Scientist: The target is the leucine-responsive regulatory protein of Variovorax, an Lrp/AsnC family transcriptional regulator.

Target sequence: MKTGTLDRIDQCILAALQADASLQNQTLAERVNLSPSACLKRVQRLRRAGVIRQEVAILDAARVGFPVLVISRVSLRSTAREAIQAFERKVQALPQVLQCHCVAGETDFVLVICARSLPEYQAFAQQQLGDALELKSYSSDVVLSTTKFTTQLPLDTARPAGA

Starting binder: MIEIDVDASEDEEIEVEVDGFTITVSNVRRYRNRRGYLFVSVLISVRSPDGRLGAFFRHAELEDDDEAEVEVVFRDGDRKVSQTFVFRFRD

Folding the sequences together gives this model.
């Protein structure tokens, strides 16, 4: 599949769905100047191709009992492929870990972790991160506030000619 | 730099003031993982002069089985505190 197989209409569809995935197909079609059938066909293609990876509700974590959010940086003793993969497999099995990124720099991973309380986080980290294979250290900072959270990508939906 | 001597059988809470920031060191734990490495785990809380709060967990290996060094940095506007703690476990 070639780079740039998404045309401007595809990008407009994706932008609309990123903002509100509950849009009726009729409403979406009107916004992008397509017939309902043409719009539906495009949306189905985007889903089959994996451009739309999933559709989920985004919850207010504090209201559902997870008011603590923590950014954790993890360093391993070894950066051998097996050590990296073992850590990644362990993290995949931990539902409290919302994100795990292998990063360049002084630390090997950055994790985003939720918890019900600070003591619960400390116990979780000691039990799960502290017992990780090849752990050297981890350092965690509790999130004070989240100024911005969005899953929306800044798609190019304007000016297909002469912009 | 602040040195903290930890009795492994006691919960310790230490409060210090640095440049108007109140720093509380608590929940200090020494534990051995399944590989036999010793770690310290600690909660460090910081309150700025304006009442803003920060919390940090630090988890580091005990060097030479006796001590570990951790650092926290907290910013509140133009003000900043940077403090290093050295934990020594002695019986």
């Amino acid at each position: 599949m070639k780079t740039g197989t998404l045309d401007r209409i595809d990008q407009c569809i994706l932008a609309a769905l990123q903002a509100d995935a509950s849009l009726q197909n009729q409403t979406l079609a009107e916004r992008v100047n397509l017939s309902p059938s043409a719009c539906l066909k495009r949306v189905q293609r985007l889903r089959r191709a994996g451009v739309i990876r999933q559709e989920v509700a985004i919850l207010d974590a504090a209201r559902v009992g997870f008011p603590v959010l923590v950014i954790s940086r993890v360093s391993l003793r070894s950066t051998a492929r097996e050590a990296i993969q073992a850590f990644e497999r362990k993290v995949q099995a931990l539902p409290q870990v919302l994100q795990c990124h292998c990063v360049a720099g002084e630390t090997d991973f950055v994790l985003v972790i939720c918890a019900r309380s600070l003591p619960e986080y400390q116990a979780f980290a000691q039990q799960q991160l502290g017992d990780a294979l090849e752990l050297k250290s981890y350092s965690s900072d509790v999130v004070l506030s989240t100024t911005k959270f969005t899953t929306q990508l800044p798609l190019d939906t304007a000016r297909p000619a002469g912009a | 730099m602040i040195e903290i001597d930890v009795d492994a059988s006691e919960d310790e809470e230490i409060e210090v003031e640095v440049d108007g920031f109140t720093i509380t060191v608590s929940n200090v734990r020494r534990y051995r993982n399944r590989r036999g490495y010793l770690f310290v785990s600690v909660l460090i809380s910081v309150r700025s002069p304006d009442g803003r709060l920060g919390a940090f967990f630090r988890h580091a290996e005990l060097e030479d089985d006796d001590e570990a060094e951790v650092e926290v940095v907290f910013r509140d506007g133009d003000r900043k505190v940077s403090q290093t703690f050295v934990f020594r476990f002695r019986d």

Colleague: Every structure and outcome here is predicted, not measured.

Scientist: In the first trial, does V42I+F56W+E61A leave binding intact?

Colleague: No, it impairs predicted binding. Beforehand, the binder's V42 grazes the target's Q122, F56 rests against D141, and E61 forms a salt bridge with R77. The mutant has no reliable modelled pose. Removing that charge pair may hurt, but so may the bulkier side chains.

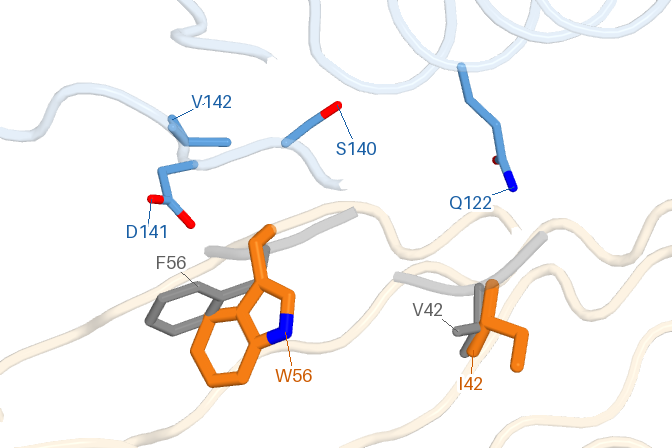
F56W and V42I near target Q122, S140, D141 and V142, with old side chains gray, new ones orange and target residues blue. Each close-up shows one of several predicted models, with close polar atoms joined by dashes; the text counts only contacts that most of the models share.

Scientist: Does Y31R+L53E+A55V tend to improve or spoil binding?

Colleague: It tends to improve it in the predictions, making this the best design so far. Binder position 55 pairs backbones with the target's strand at V142, and valine adds contact with helix residue L118, plausibly filling hydrophobic space that alanine leaves open. R31 lies against target Q126 as tyrosine did, and position 53 still skims L144. The mutations share the credit.

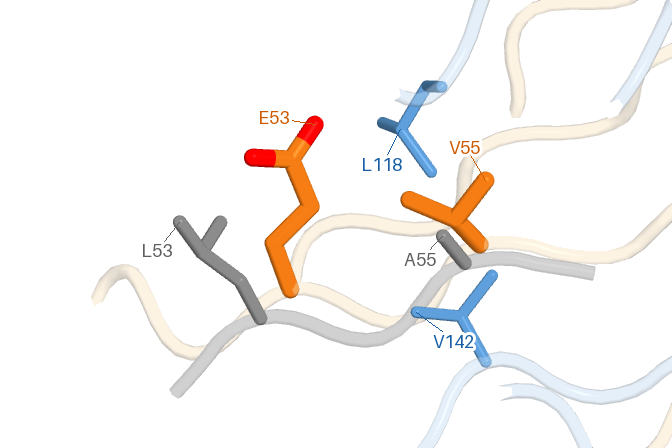
A55V and L53E with target L118 and V142.

Scientist: Any binding benefit from R29Q+S41D?

Colleague: Yes, a predicted benefit, and both are kept. Neither strand position holds a lasting contact just beforehand. Now the binder's Q29 hydrogen-bonds to Q126 on a target helix, while D41 brushes Q126 and Y138. The amide pairing may outweigh some packing lost elsewhere.

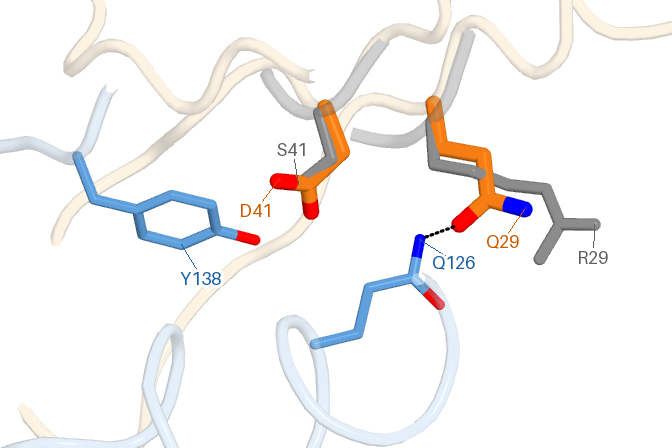
S41D and R29Q with target Q126 and Y138.

Scientist: Does binding hold up with N33E+E61D?

Colleague: No, it is predicted to weaken. The binder's shorter D61 keeps the salt bridge to target R77, and position 33, formerly just touching G130, bridges to R77 too. These contacts don't explain the decline, though crowding acids around one arginine might.

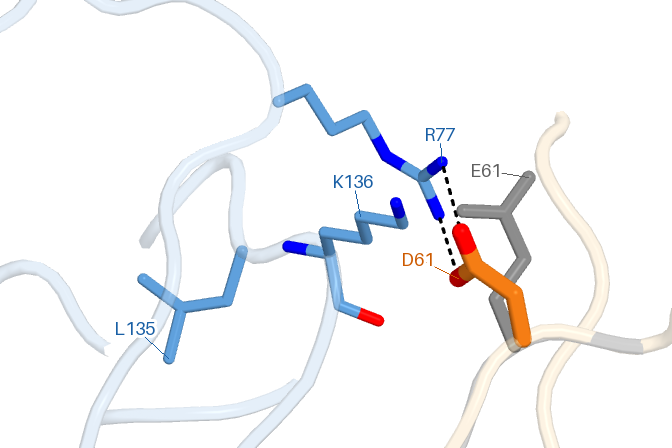
E61D with target R77, L135 and K136.

Scientist: Is Y37M+V55T+E61K likely to help or hurt?

Colleague: It hurts predicted binding badly, leaving no trustworthy pose. The binder's Y37 and E61 previously engage R77 in a target loop, and lysine would set a positive charge against it. Threonine also brings a hydroxyl to where V55 meets the target's hydrophobic L118 and V142. Either could contribute.

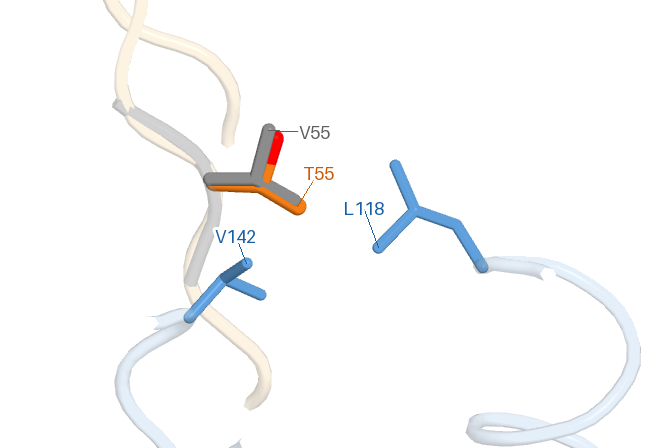
V55T with target L118 and V142.

Scientist: Anything to gain from R35S+F57I+R58W?

Colleague: Nothing, it's a predicted liability. On the binder's pairing strand, F57 nestles among target L118, Y121, Q122, S140 and V142. Isoleucine keeps the backbone bond to S140 but packs only against Y121, suggesting an underfilled site. W58 gives up arginine's bonds to target S139, S140 and D141, and loop residue S35 trades a salt bridge with E134 for a hydrogen bond.

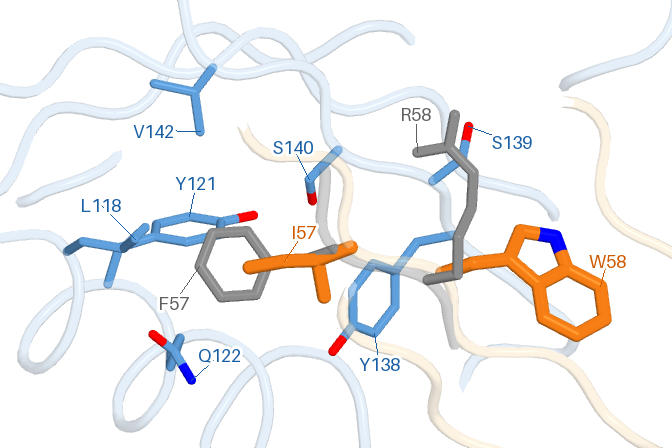
F57I and R58W with target L118, Y121, Q122, Y138, S139, S140 and V142.

Scientist: Does R35S+F56S+R58F preserve binding?

Colleague: Yes, and it improves it in the model, so this becomes the best design so far. The binder's S56 hydrogen-bonds to target D141, a more natural partner for a hydroxyl than for a phenyl ring. F58 lies against S139, losing arginine's polar bonds but also its likely repulsion from target R73. S35 again bonds to E134, and appearing in both a loss and a gain leaves its own effect unclear.

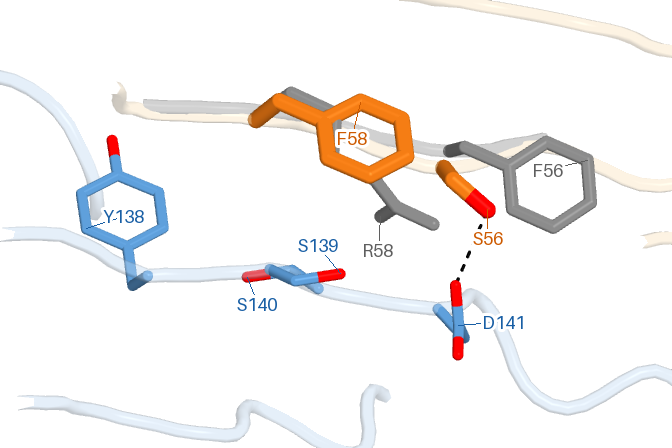
R58F and F56S with target Y138, S139, S140 and D141.

Scientist: Would E53W+H59D+E61K strengthen or weaken binding?

Colleague: It is expected to weaken it severely, with no dependable pose. Beforehand, the binder's E53 only skims target L144, but H59 covers S137 and Y138 and pairs with Y138's backbone. Aspartate loses the ring and suits strands poorly. E61K again reverses the charge facing R77, which makes it a suspect, though it is never tested alone.

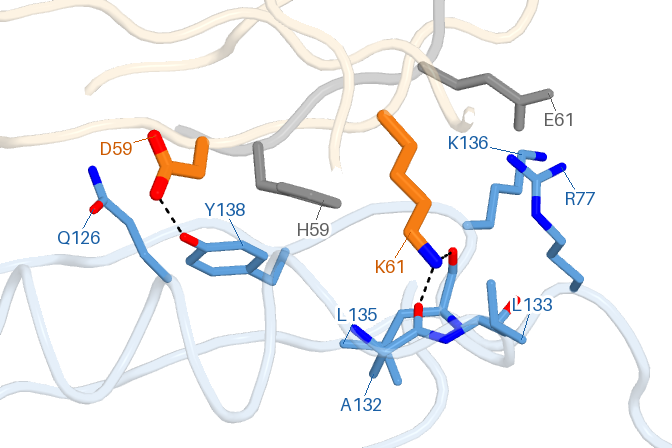
H59D and E61K with target R77, Q126, A132, L133, L135, K136 and Y138.

Scientist: Any benefit from Q29V+S35D+D41S?

Colleague: None, predicted binding falls. Valine cannot make the binder's Q29 hydrogen bond to target Q126, and S41 only grazes that residue. D35 bonds to the backbone of target E134, bringing like charges close. The binder's R31 also loses a salt bridge to D131, and new packing elsewhere apparently doesn't compensate.

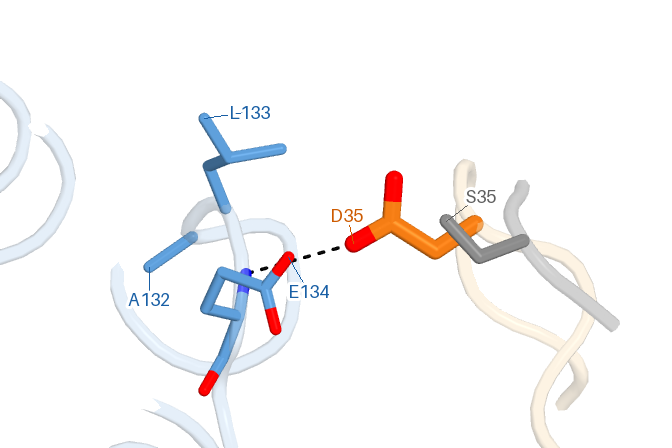
S35D with target A132, L133 and E134.

Scientist: Does E53D+F57Y leave binding intact?

Colleague: No, it greatly impairs predicted binding. Binder position 53 stays marginal beside target L144. Y57 retains Y121, Q122 and the backbone bond to S140, but loses L118 and V142, as isoleucine did. The added hydroxyl probably fits this hydrophobic patch poorly.

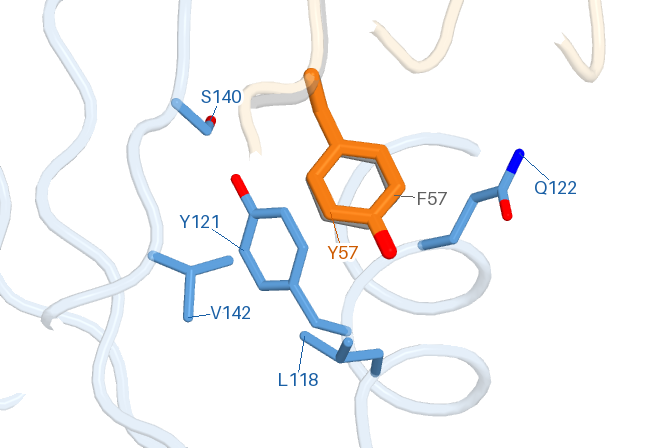
F57Y with target L118, Y121, Q122, S140 and V142.

Scientist: Does A60R+E63N tend to improve things or spoil them?

Colleague: It tends to improve predicted binding, and both are carried forward. The binder's A60 has no lasting contact, whereas arginine reaches the target strand, hydrogen-bonding to S139 and the backbone of Y138. Binder D41 also gains a bond to Q126. Loop position 63 engages nothing either way, so R60 is the likelier cause.

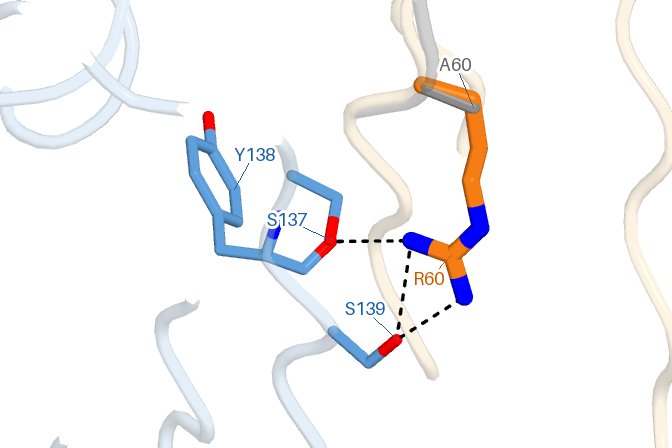
A60R with target S137, Y138 and S139.

Scientist: Does binding gain from R34G+F58Q?

Colleague: No, the model marks it as a liability. The binder's Q58 keeps contact with target S139 and adds a hydrogen bond, but R60 loses its own bond there, so they may compete. Glycine could also loosen the binder loop where R34 brushes target D131 and A132.

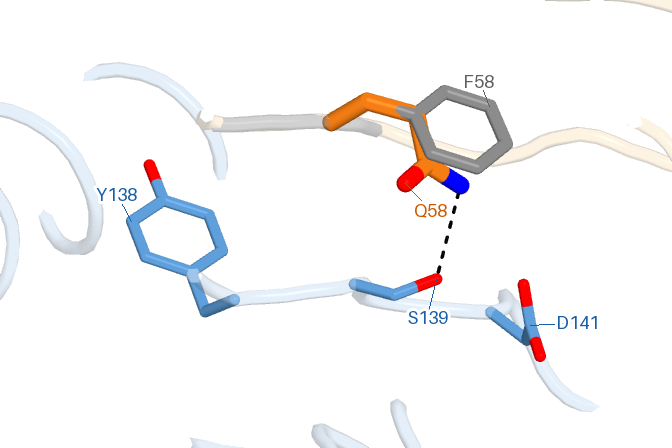
F58Q with target Y138, S139 and D141.

Scientist: Does binding survive F39Y+R52A?

Colleague: Yes, essentially untouched in the prediction, and the best design so far stays as it is. On a binder strand, F39's glancing contacts become Y39's hydrogen bonds to target R77 and the L135 backbone, plus packing against K136. A52 drops a faint contact with L144. The binder also loses D41's bond to Q126 and H59's contact with S137, perhaps cancelling the gains.

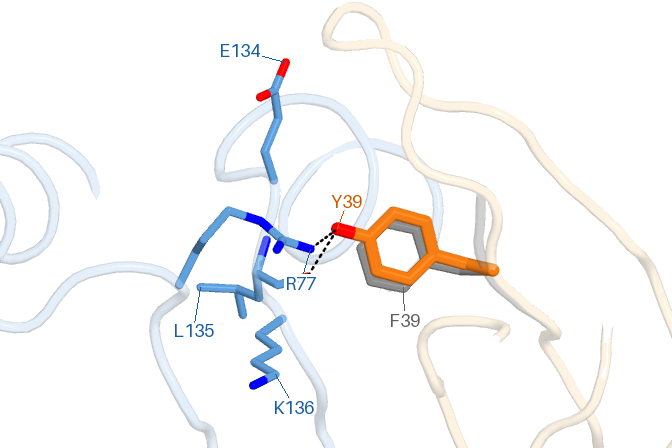
F39Y with target R77, E134, L135 and K136.

Scientist: Is Q29V+R32L for better or worse?

Colleague: For worse, as modelled. Binder positions 29 and 41 both lose their hydrogen bonds to target Q126, and L32 gives up arginine's light touch on D131. Neither hydrophobic replacement finds a steady partner on this polar surface.

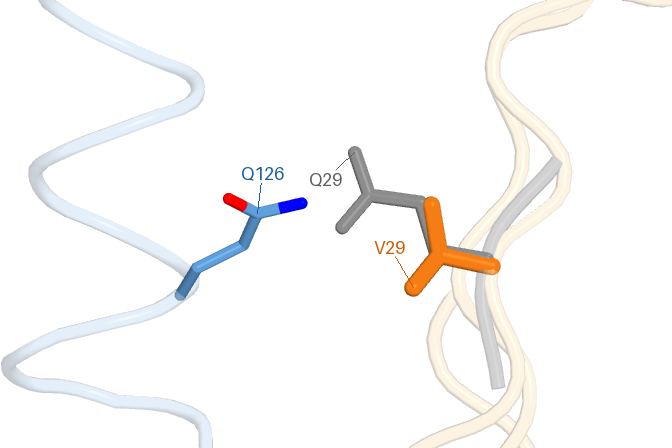
Q29V with target Q126.

Scientist: Any binding benefit from Y37H+K80E?

Colleague: Yes, a predicted benefit, and both are kept. The binder's H37 rests against target R77 just as tyrosine did, strand position 80 has no steady target contact before or after, and binder F74 loses contact with L144. The contacts don't account for this gain.

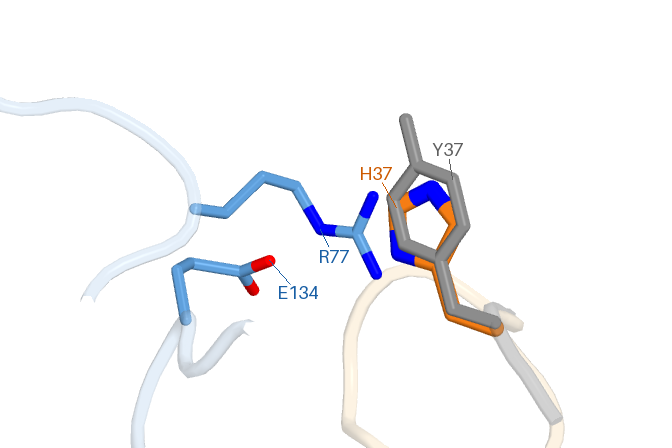
Y37H with target R77 and E134.

Scientist: Does N27D+Q29R leave binding unharmed?

Colleague: No, it impairs it in the model. In a binder loop, D27 keeps asparagine's hydrogen bond to target Q122. But restoring arginine at 29 loses the bond to Q126, and D41's goes too. Like valine, arginine seems unable to stand in for glutamine. The binder's N33 and R34 also let go of D131.

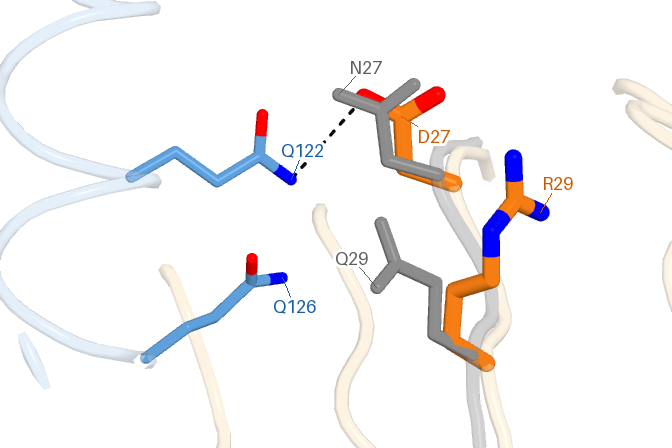
N27D and Q29R with target Q122 and Q126.

Scientist: Which design is best overall?

Colleague: The one that adds Y37H+K80E to the earlier retained mutations. It has a confidently modelled interface and is predicted to bind far better than the start.

Final binder: MIEIDVDASEDEEIEVEVDGFTITVSNVQRRRNRSGHLFVDVLISVRSPDGREGVSFFHRELNDDDEAEVEVVFRDGDREVSQTFVFRFRD

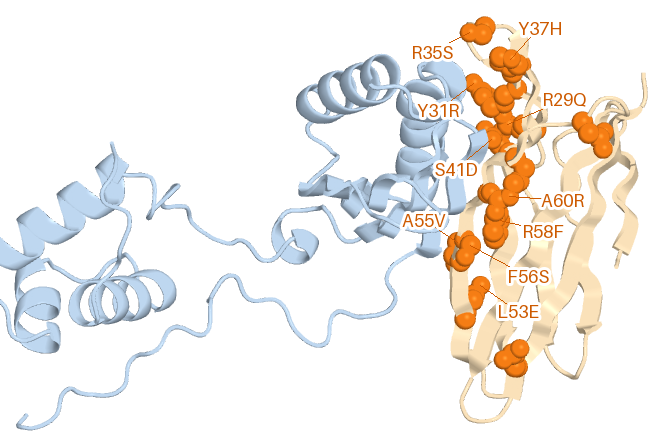
The final complex, with the target pale blue, the binder pale orange and side chains that differ from the start as orange spheres.

Scientist: What does this target want from a binder?

Colleague: The predictions favor a strand whose positions 55, 57 and 59 pair backbones with target V142, S140 and Y138. They favor hydrophobic valine at 55, phenylalanine at 57 against target L118, Y121 and Q122, and histidine at 59. Between and beside these, they prefer a small hydroxyl at 56 for target D141, phenylalanine at 58 and a long hydrogen-bond donor at 60 for S139.

Around that strand, they favor binder N27, Q29 and D41 bonding to the target's helix glutamines Q122 and Q126, R31 pairing with D131, and H37 and E61 meeting R77. They disfavor isoleucine or tyrosine at 57, replacing Q29, and removing or reversing the charge at 61. Since the mutations always come in groups, each preference is an inference.